# Designing a nanobody against a VapC family ribonuclease

The target is an archaeal PIN domain ribonuclease of the VapC toxin family.

Target sequence: MRFLDANIFIYAYYKPKRELTEEQKIMKERAKEIVRRINDGEEVITTVVHISEVCNILKRAMKLHDLQTFLIGLYSMDNVKIVDVSENLYFTAIGLMDEFKLDPNDCLAVLVMEKESINEIYTFDKGFDNVSWIKRLP

Starting nanobody, numbered sequentially along the chain: EVQLVESGGGLVQAGGSLGLSCSASGLTIRHYTMGWYRQAPGKQREFVARIDVLGLIDYADTVKGRFTISRDNAKNTVYLQMNSLKPEDTAVYYCSSRYQAGPPYWGQGTLVTVSS

Predicted structure:
Amino acid sequence: MRFLDANIFIYAYYKPKRELTEEQKIMKERAKEIVRRINDGEEVITTVVHISEVCNILKRAMKLHDLQTFLIGLYSMDNVKIVDVSENLYFTAIGLMDEFKLDPNDCLAVLVMEKESINEIYTFDKGFDNVSWIKRLP
Amino acid sequence: EVQLVESGGGLVQAGGSLGLSCSASGLTIRHYTMGWYRQAPGKQREFVARIDVLGLIDYADTVKGRFTISRDNAKNTVYLQMNSLKPEDTAVYYCSSRYQAGPPYWGQGTLVTVSS
Repeated sequence: MRFLDANIFIYAYYKPKRELTEEQKIMKERAKEIVRRINDGEEVITTVVHISEVCNILKRAMKLHDLQTFLIGLYSMDNVKIVDVSENLYFTAIGLMDEFKLDPNDCLAVLVMEKESINEIYTFDKGFDNVSWIKRLP
Repeated sequence: EVQLVESGGGLVQAGGSLGLSCSASGLTIRHYTMGWYRQAPGKQREFVARIDVLGLIDYADTVKGRFTISRDNAKNTVYLQMNSLKPEDTAVYYCSSRYQAGPPYWGQGTLVTVSS
């Protein structure tokens, strides 16, 4: 099981108005491949906070009905575990920002991965390379 | 019993448009990757379009920009809007549904003929 970061969905679905660079095209295609693996039954875990992050960005790039279809689809998949985030869990994540040099949502991901005994994360954020027991994918 | 029933096929002149629909029964398409394939006489069935559970869409290169797949989960129906039709689009069009990496269900097909 792998942790699924918000930027995978953002890269897969977001369509900026300007032409993508070759590097951005590669990242988008890699993100789509990950989404296809999840759609084919690969088990992943994420949090409600990460889903909120995806929604906040994708609402600018899709009709609300299409965003709703995406969200309902994600919640209906047996292979996608969505973890609730309490006030205390998020406050704990904030407290780790200086130690990990990561933003609060990234620290939340590290906390959930530790609790669930997960060492692999789907993300384009190279900041996770500084956490020694985490393997970043791609 | 799972059934996929295509409709909307017919004869159309080159440059014209045609909308196909595929009504599903015996499954809830919300949980399925839905797709369109086509088979011209004497040729193998080929991929046209796919829309997954999360709304990720893929098209065959030969139809990009001309064809649009969509799904209506409330009506349990998937659509293929075909614009700027060419004689080489002439084929039997098949609806497909697939759960995760499992084997697909197929519809019976609907004939589209594009005349020059």

All structures and binding outcomes described here come from computation, and none has been measured.

## The CDR loops and the target's helices

What happens when the nanobody takes L56I and R98N together?

Predicted affinity falls sharply, and the starting design remains the running best. In that design, L56 in CDR2 rests against the target's Y13, K32 and V35, while R98 in CDR3 forms a salt bridge with the target's D40. Isoleucine branches closer to the backbone than leucine, and asparagine has no charge to pair with D40. The model cannot place the variant reliably, and the loss cannot be assigned to either replacement alone.

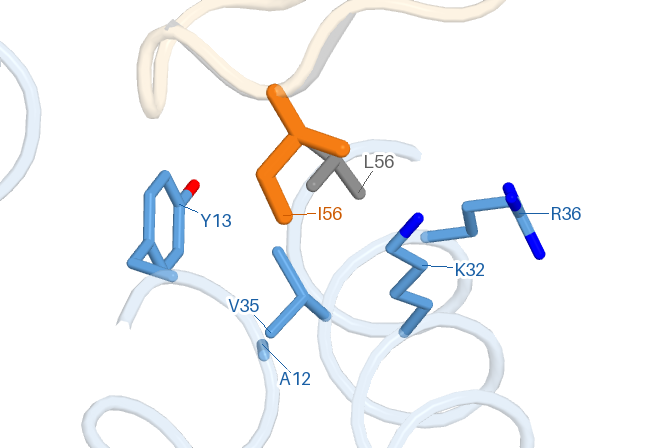
L56I is overlaid on the earlier pose near the target's Y13, K32 and V35, with the old side chain gray, the new one orange and target residues blue. The close-ups each come from a single predicted structure, whose polar contacts are dashed; the discussion ignores those that don't recur across predictions.

How does D52Q, in CDR2, compare?

It scores above the starting design and becomes the running best. D52 lies against the target's N39, whereas the longer, neutral glutamine reaches both N39 and R36. A close approach between two positive charges, the nanobody's R50 and the target's R36, also disappears. The added reach and the relief of that repulsion may both contribute.

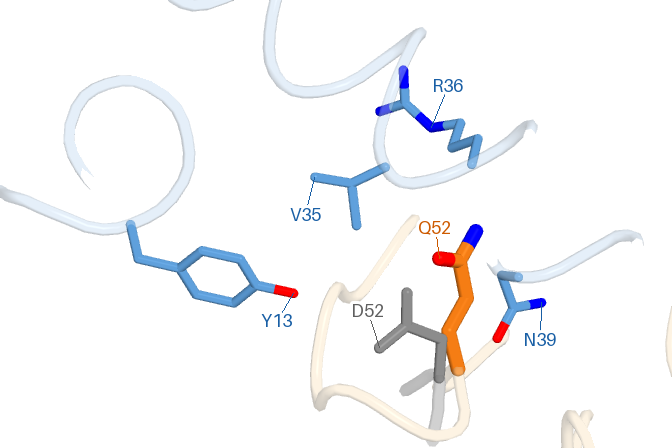
D52Q is shown with the target's Y13, V35, R36 and N39.

What does G55F do in the same loop?

Predicted affinity is essentially unchanged, so glycine stays. G55 only grazes the target's Y13, and the phenylalanine ring settles against the target's T69 instead. The position seems to have room for bulk, but the new contact brings no clear benefit.

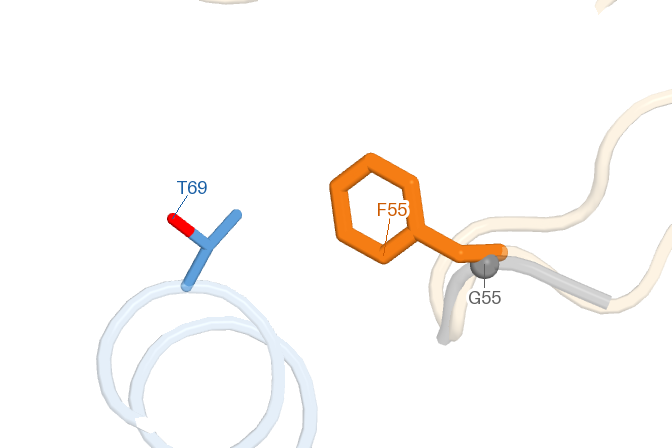
F55, from G55F, is shown with the target's T69.

Where does the pair H31K and I57T lead?

This variant is more likely to bind, by the model, and both replacements are carried forward. In CDR1, H31 just brushes the target's S76, while K31 lies against it and forms a salt bridge with the target's D78. The nanobody's Q100 gives up a hydrogen bond to that same aspartate. Position 57 in CDR2 makes no lasting contact with either side chain. The new charge pair is the likelier source of the gain, though this step does not separate the two replacements.

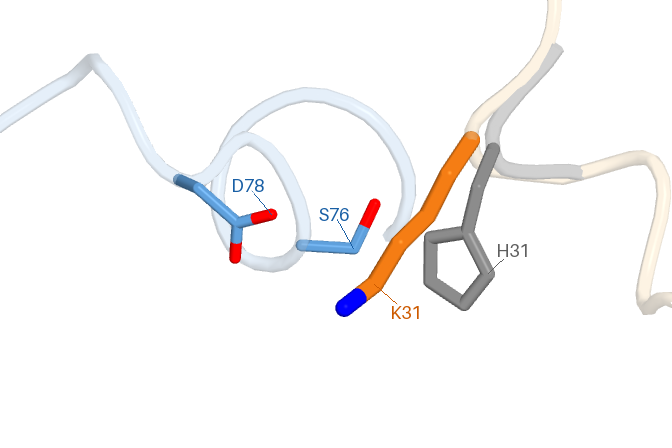
H31K is shown with the target's S76 and D78.

## CDR2 around Y13 and N39 of the target

How does the design respond to L56E?

The replacement is expected to hurt badly and is not kept. Leucine covers the target's Y13, K32 and V35, and the glutamate variant has no dependable pose. Although a lysine is nearby, this patch offers mostly nonpolar surface, including the hydrocarbon stem of K32. Pressing a carboxylate against it probably costs more than any charge pairing returns.

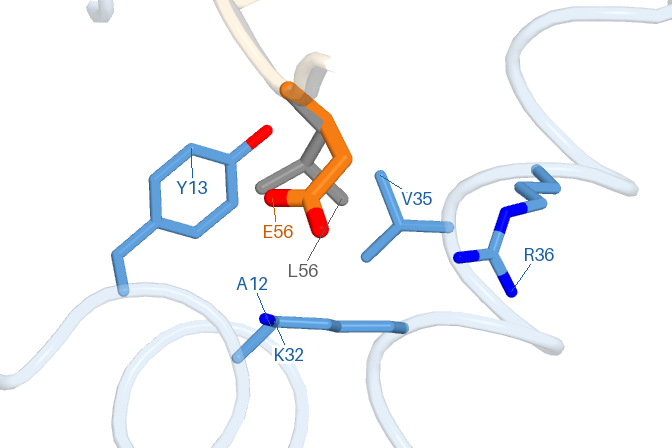
L56E is overlaid on the earlier pose beside the target's Y13, K32, V35 and R36.

What comes of Q52Y?

It scores level with the running best, which keeps its glutamine. Tyrosine lies against the same target residues, R36 and N39. Two quite different uncharged side chains give a similar result, suggesting that reach matters more here than a particular functional group.

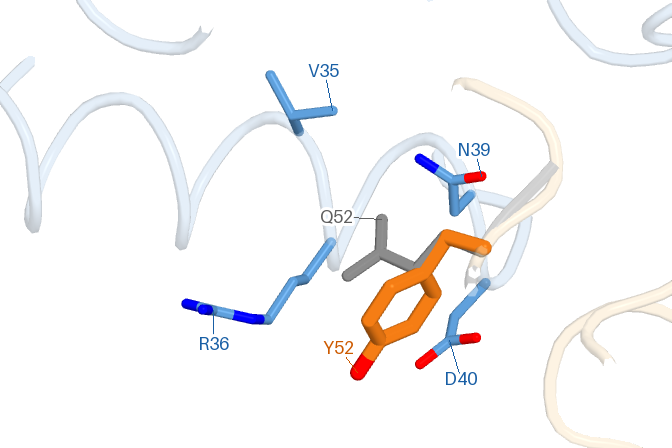
Q52Y is shown with the target's V35, R36, N39 and D40.

And what of L54Y?

The variant is far less likely to bind, by the model, so leucine stays. L54 sits in a hydrophobic pocket formed by the target's F9, F70, G73, L74 and M77, and its backbone hydrogen bonds to the target's Y13. With tyrosine, no trustworthy pose emerges. A large, rigid ring tipped with a hydroxyl may simply not fit a space that suits leucine.

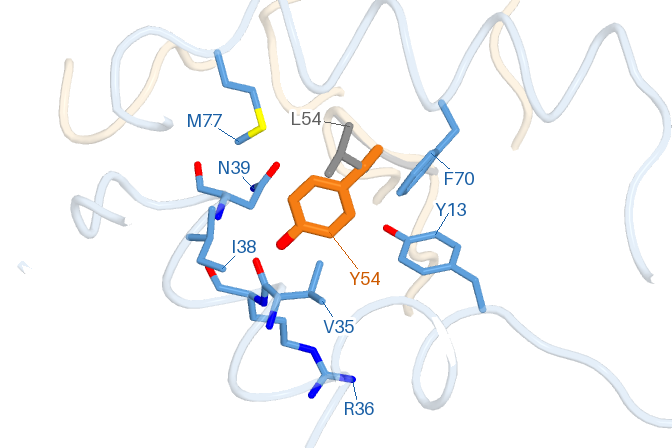
L54Y is overlaid on the earlier pose among target residues including Y13, V35, F70 and M77.

## Around R36, N39 and D40 of the target

What is the effect of T33S combined with R98Y?

The pair scores far below the running best and is dropped. In CDR1, serine keeps the hydrogen bond that T33 makes to the target's N39. R98 has no persistent target contact in the running best at this stage, and neither does Y98. The nanobody's R30 even gains a hydrogen bond to the target's S76. These contacts do not explain the fall, and either replacement could be responsible.

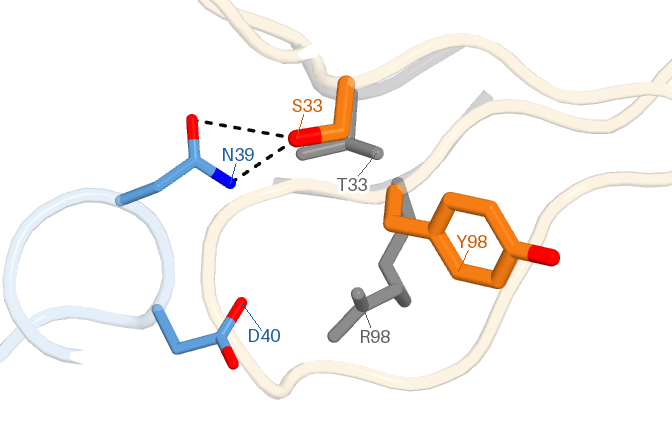
T33S and R98Y are shown with the target's N39 and D40.

What follows from reversing a CDR2 charge with R50D?

Predicted affinity rises, and D50 joins the running best. R50 makes no stable contact with the target, whereas aspartate forms a salt bridge with the target's R36. The nanobody's R98 now comes close to R36 as well, an unfavorable pairing of positive charges, but the new bridge appears to outweigh it.

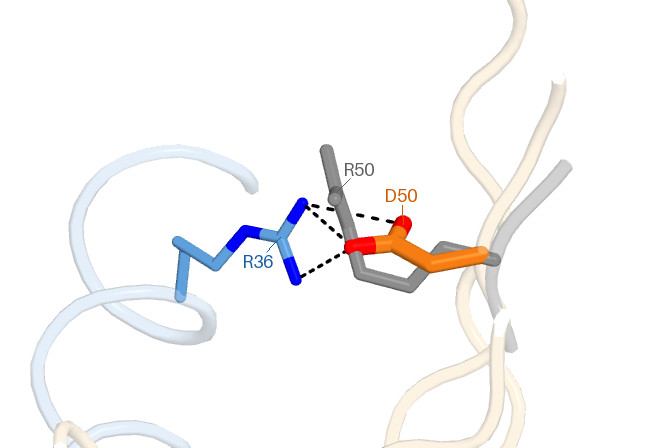
R50D is shown with the target's R36.

## Positions 54 and 52 of CDR2

How does L54N fare?

It is expected to hurt severely, and the running best is unchanged. The model finds no convincing pose once leucine leaves the pocket lined by the target's F9, F70, L74 and M77. Asparagine is roughly similar in shape, but its amide needs hydrogen bond partners that these side chains hardly offer. The pocket probably requires nonpolar character as well as a suitable size.

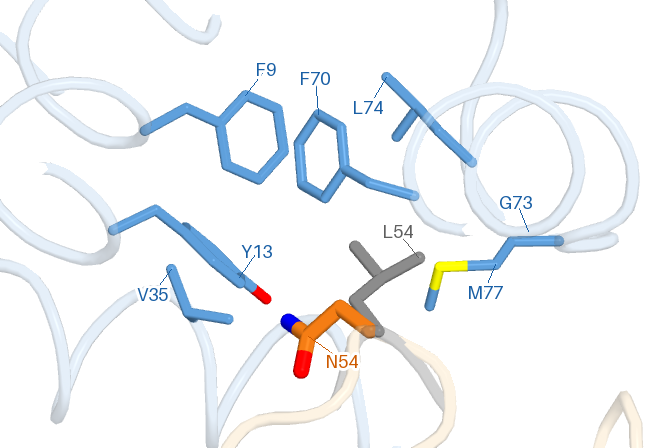
L54N is overlaid on the earlier pose with the target's F9, F70, G73, L74 and M77.

What does shortening the side chain with Q52N do?

Predicted affinity drops steeply, so glutamine is retained. Q52 lies across the target's R36 and N39, while the asparagine variant cannot be placed with confidence. The amide is the same and only one methylene is missing, which points to length as the important property.

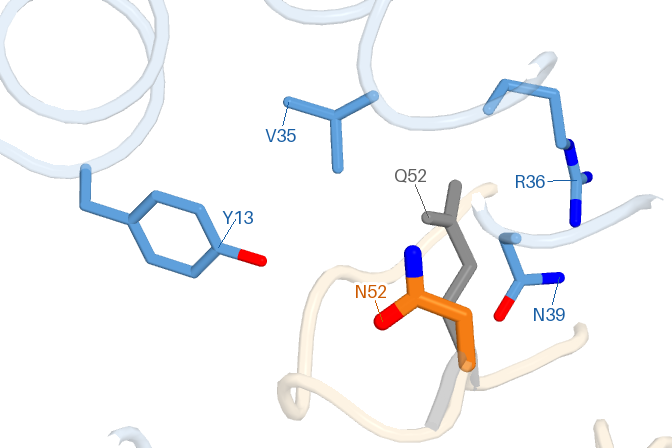
Q52N is overlaid on the earlier pose near the target's Y13, V35, R36 and N39.

What about Q52D, which restores the starting residue?

This variant scores well below the running best and is set aside. Aspartate still touches the target's N39 but leaves R36, instead contacting and hydrogen bonding to the target's Y13. The nanobody also loses backbone hydrogen bonds from V53 to N39 and from L54 to Y13, along with V53's contact with the target's M77. A short side chain seems to seat the loop less well, and a second negative charge near the nanobody's D50 may add to the cost.

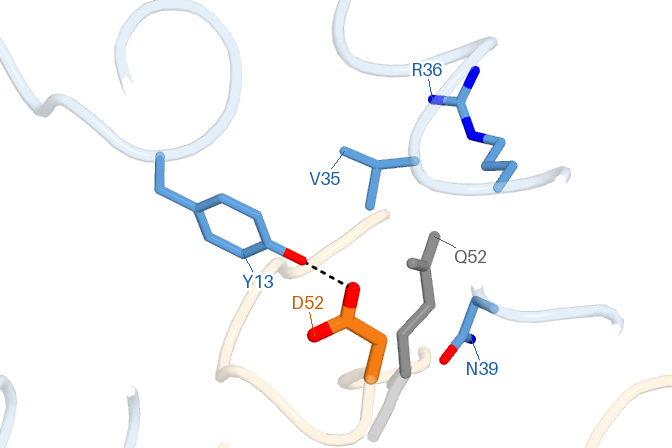
Q52D is shown with the target's Y13, V35, R36 and N39.

How does the pocket respond to L54F?

By the model, binding becomes much less likely, and leucine remains. Phenylalanine keeps the backbone hydrogen bond to the target's Y13 and most of the pocket contacts, but trades the target's F9 for V35, I38 and N39. The nanobody's R30 and V53 gain contacts with the target's I72 and G73 respectively, while its K31 loses the salt bridge to D78. The ring appears to shift how the nanobody sits, so touching more residues need not mean a better fit.

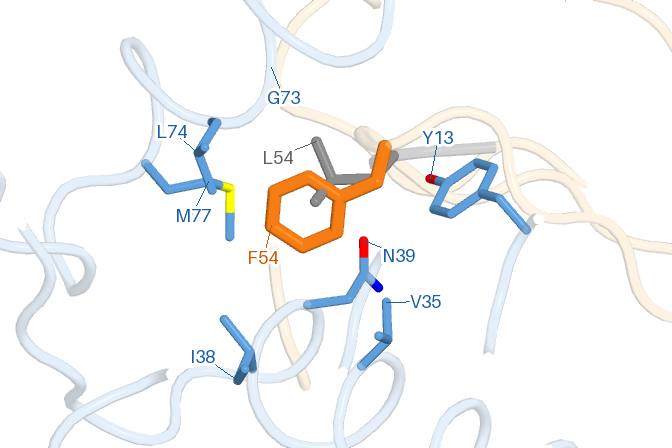
L54F is shown with target residues including V35, I38, N39, L74 and M77.

## Position 56 and the edge of CDR1

What results from pairing R30H with L56I?

Predicted affinity falls, and neither replacement is kept. Histidine, like arginine, only skims the target's S76, and isoleucine meets the same Y13, K32 and V35 as leucine. Elsewhere, the nanobody's V53 gains contact with the target's G73 and its R98 no longer crowds R36, but D50 loses its salt bridge to R36. That lost bridge may explain the decline, although it cannot be traced to one replacement.

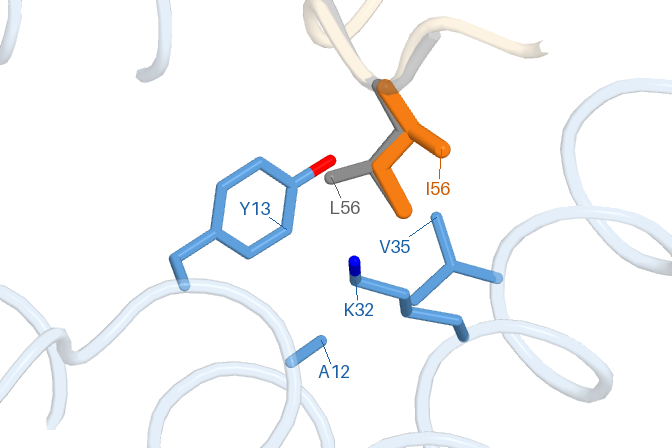
L56I is shown with the target's A12, Y13, K32 and V35.

What does L56Y do by itself?

It scores far below the running best and is discarded. Tyrosine keeps contact with the target's Y13 and K32 and picks up A12, but loses V35. Taken with the glutamate result, this suggests the patch prefers a compact aliphatic side chain that can cover V35.

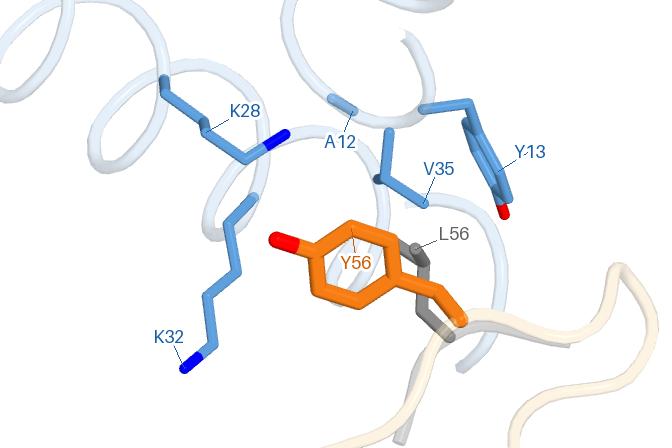
L56Y is shown with the target's A12, Y13, K28, K32 and V35.

## The whole interface

The best design overall carries H31K, R50D, D52Q and I57T. Its predicted affinity is far above that of the starting design, and its interface is modelled with confidence.

Final nanobody: EVQLVESGGGLVQAGGSLGLSCSASGLTIRKYTMGWYRQAPGKQREFVADIQVLGLTDYADTVKGRFTISRDNAKNTVYLQMNSLKPEDTAVYYCSSRYQAGPPYWGQGTLVTVSS

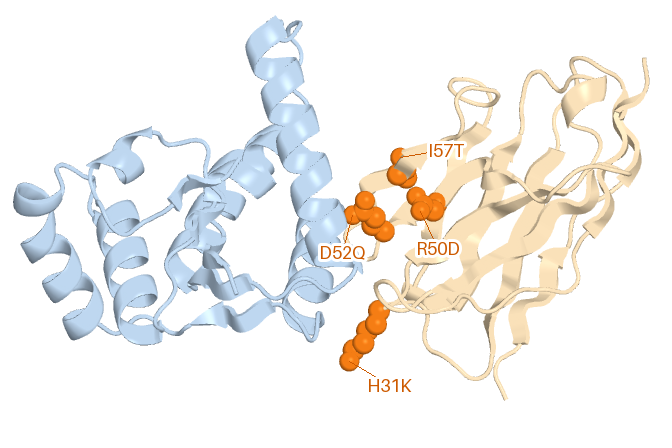
The final complex is shown with the target pale blue, the nanobody pale orange and the side chains that differ from the start as orange spheres.

What does this target want from a binder?

The predictions favor a nonpolar center built on CDR2. Leucine at 54 fills the target's pocket around F9, F70, L74 and M77, and leucine at 56 covers its Y13, K32 and V35. Position 52 does best with a long, uncharged side chain that reaches the target's R36 and N39. Hydrogen bonds from the nanobody's T33 and the backbone of V53 to N39, and from the backbone of L54 to Y13, accompany this packing.

Around that center, the model favors complementary charges. The nanobody's D50 and D58 pair with the target's R36, K31 with D78, and R98 with D40, although R98 also sits near R36. In CDR3, Y99 hydrogen bonds to D78, while Q100 and A101 rest against D40.

The predictions argue against aromatic or polar side chains at 54, glutamate or tyrosine at 56, and short side chains at 52. Bulk at 55 adds no clear benefit. Changes at 30, 33 and 98, and isoleucine at 56, appear only in pairs that score lower, so their individual effects remain open.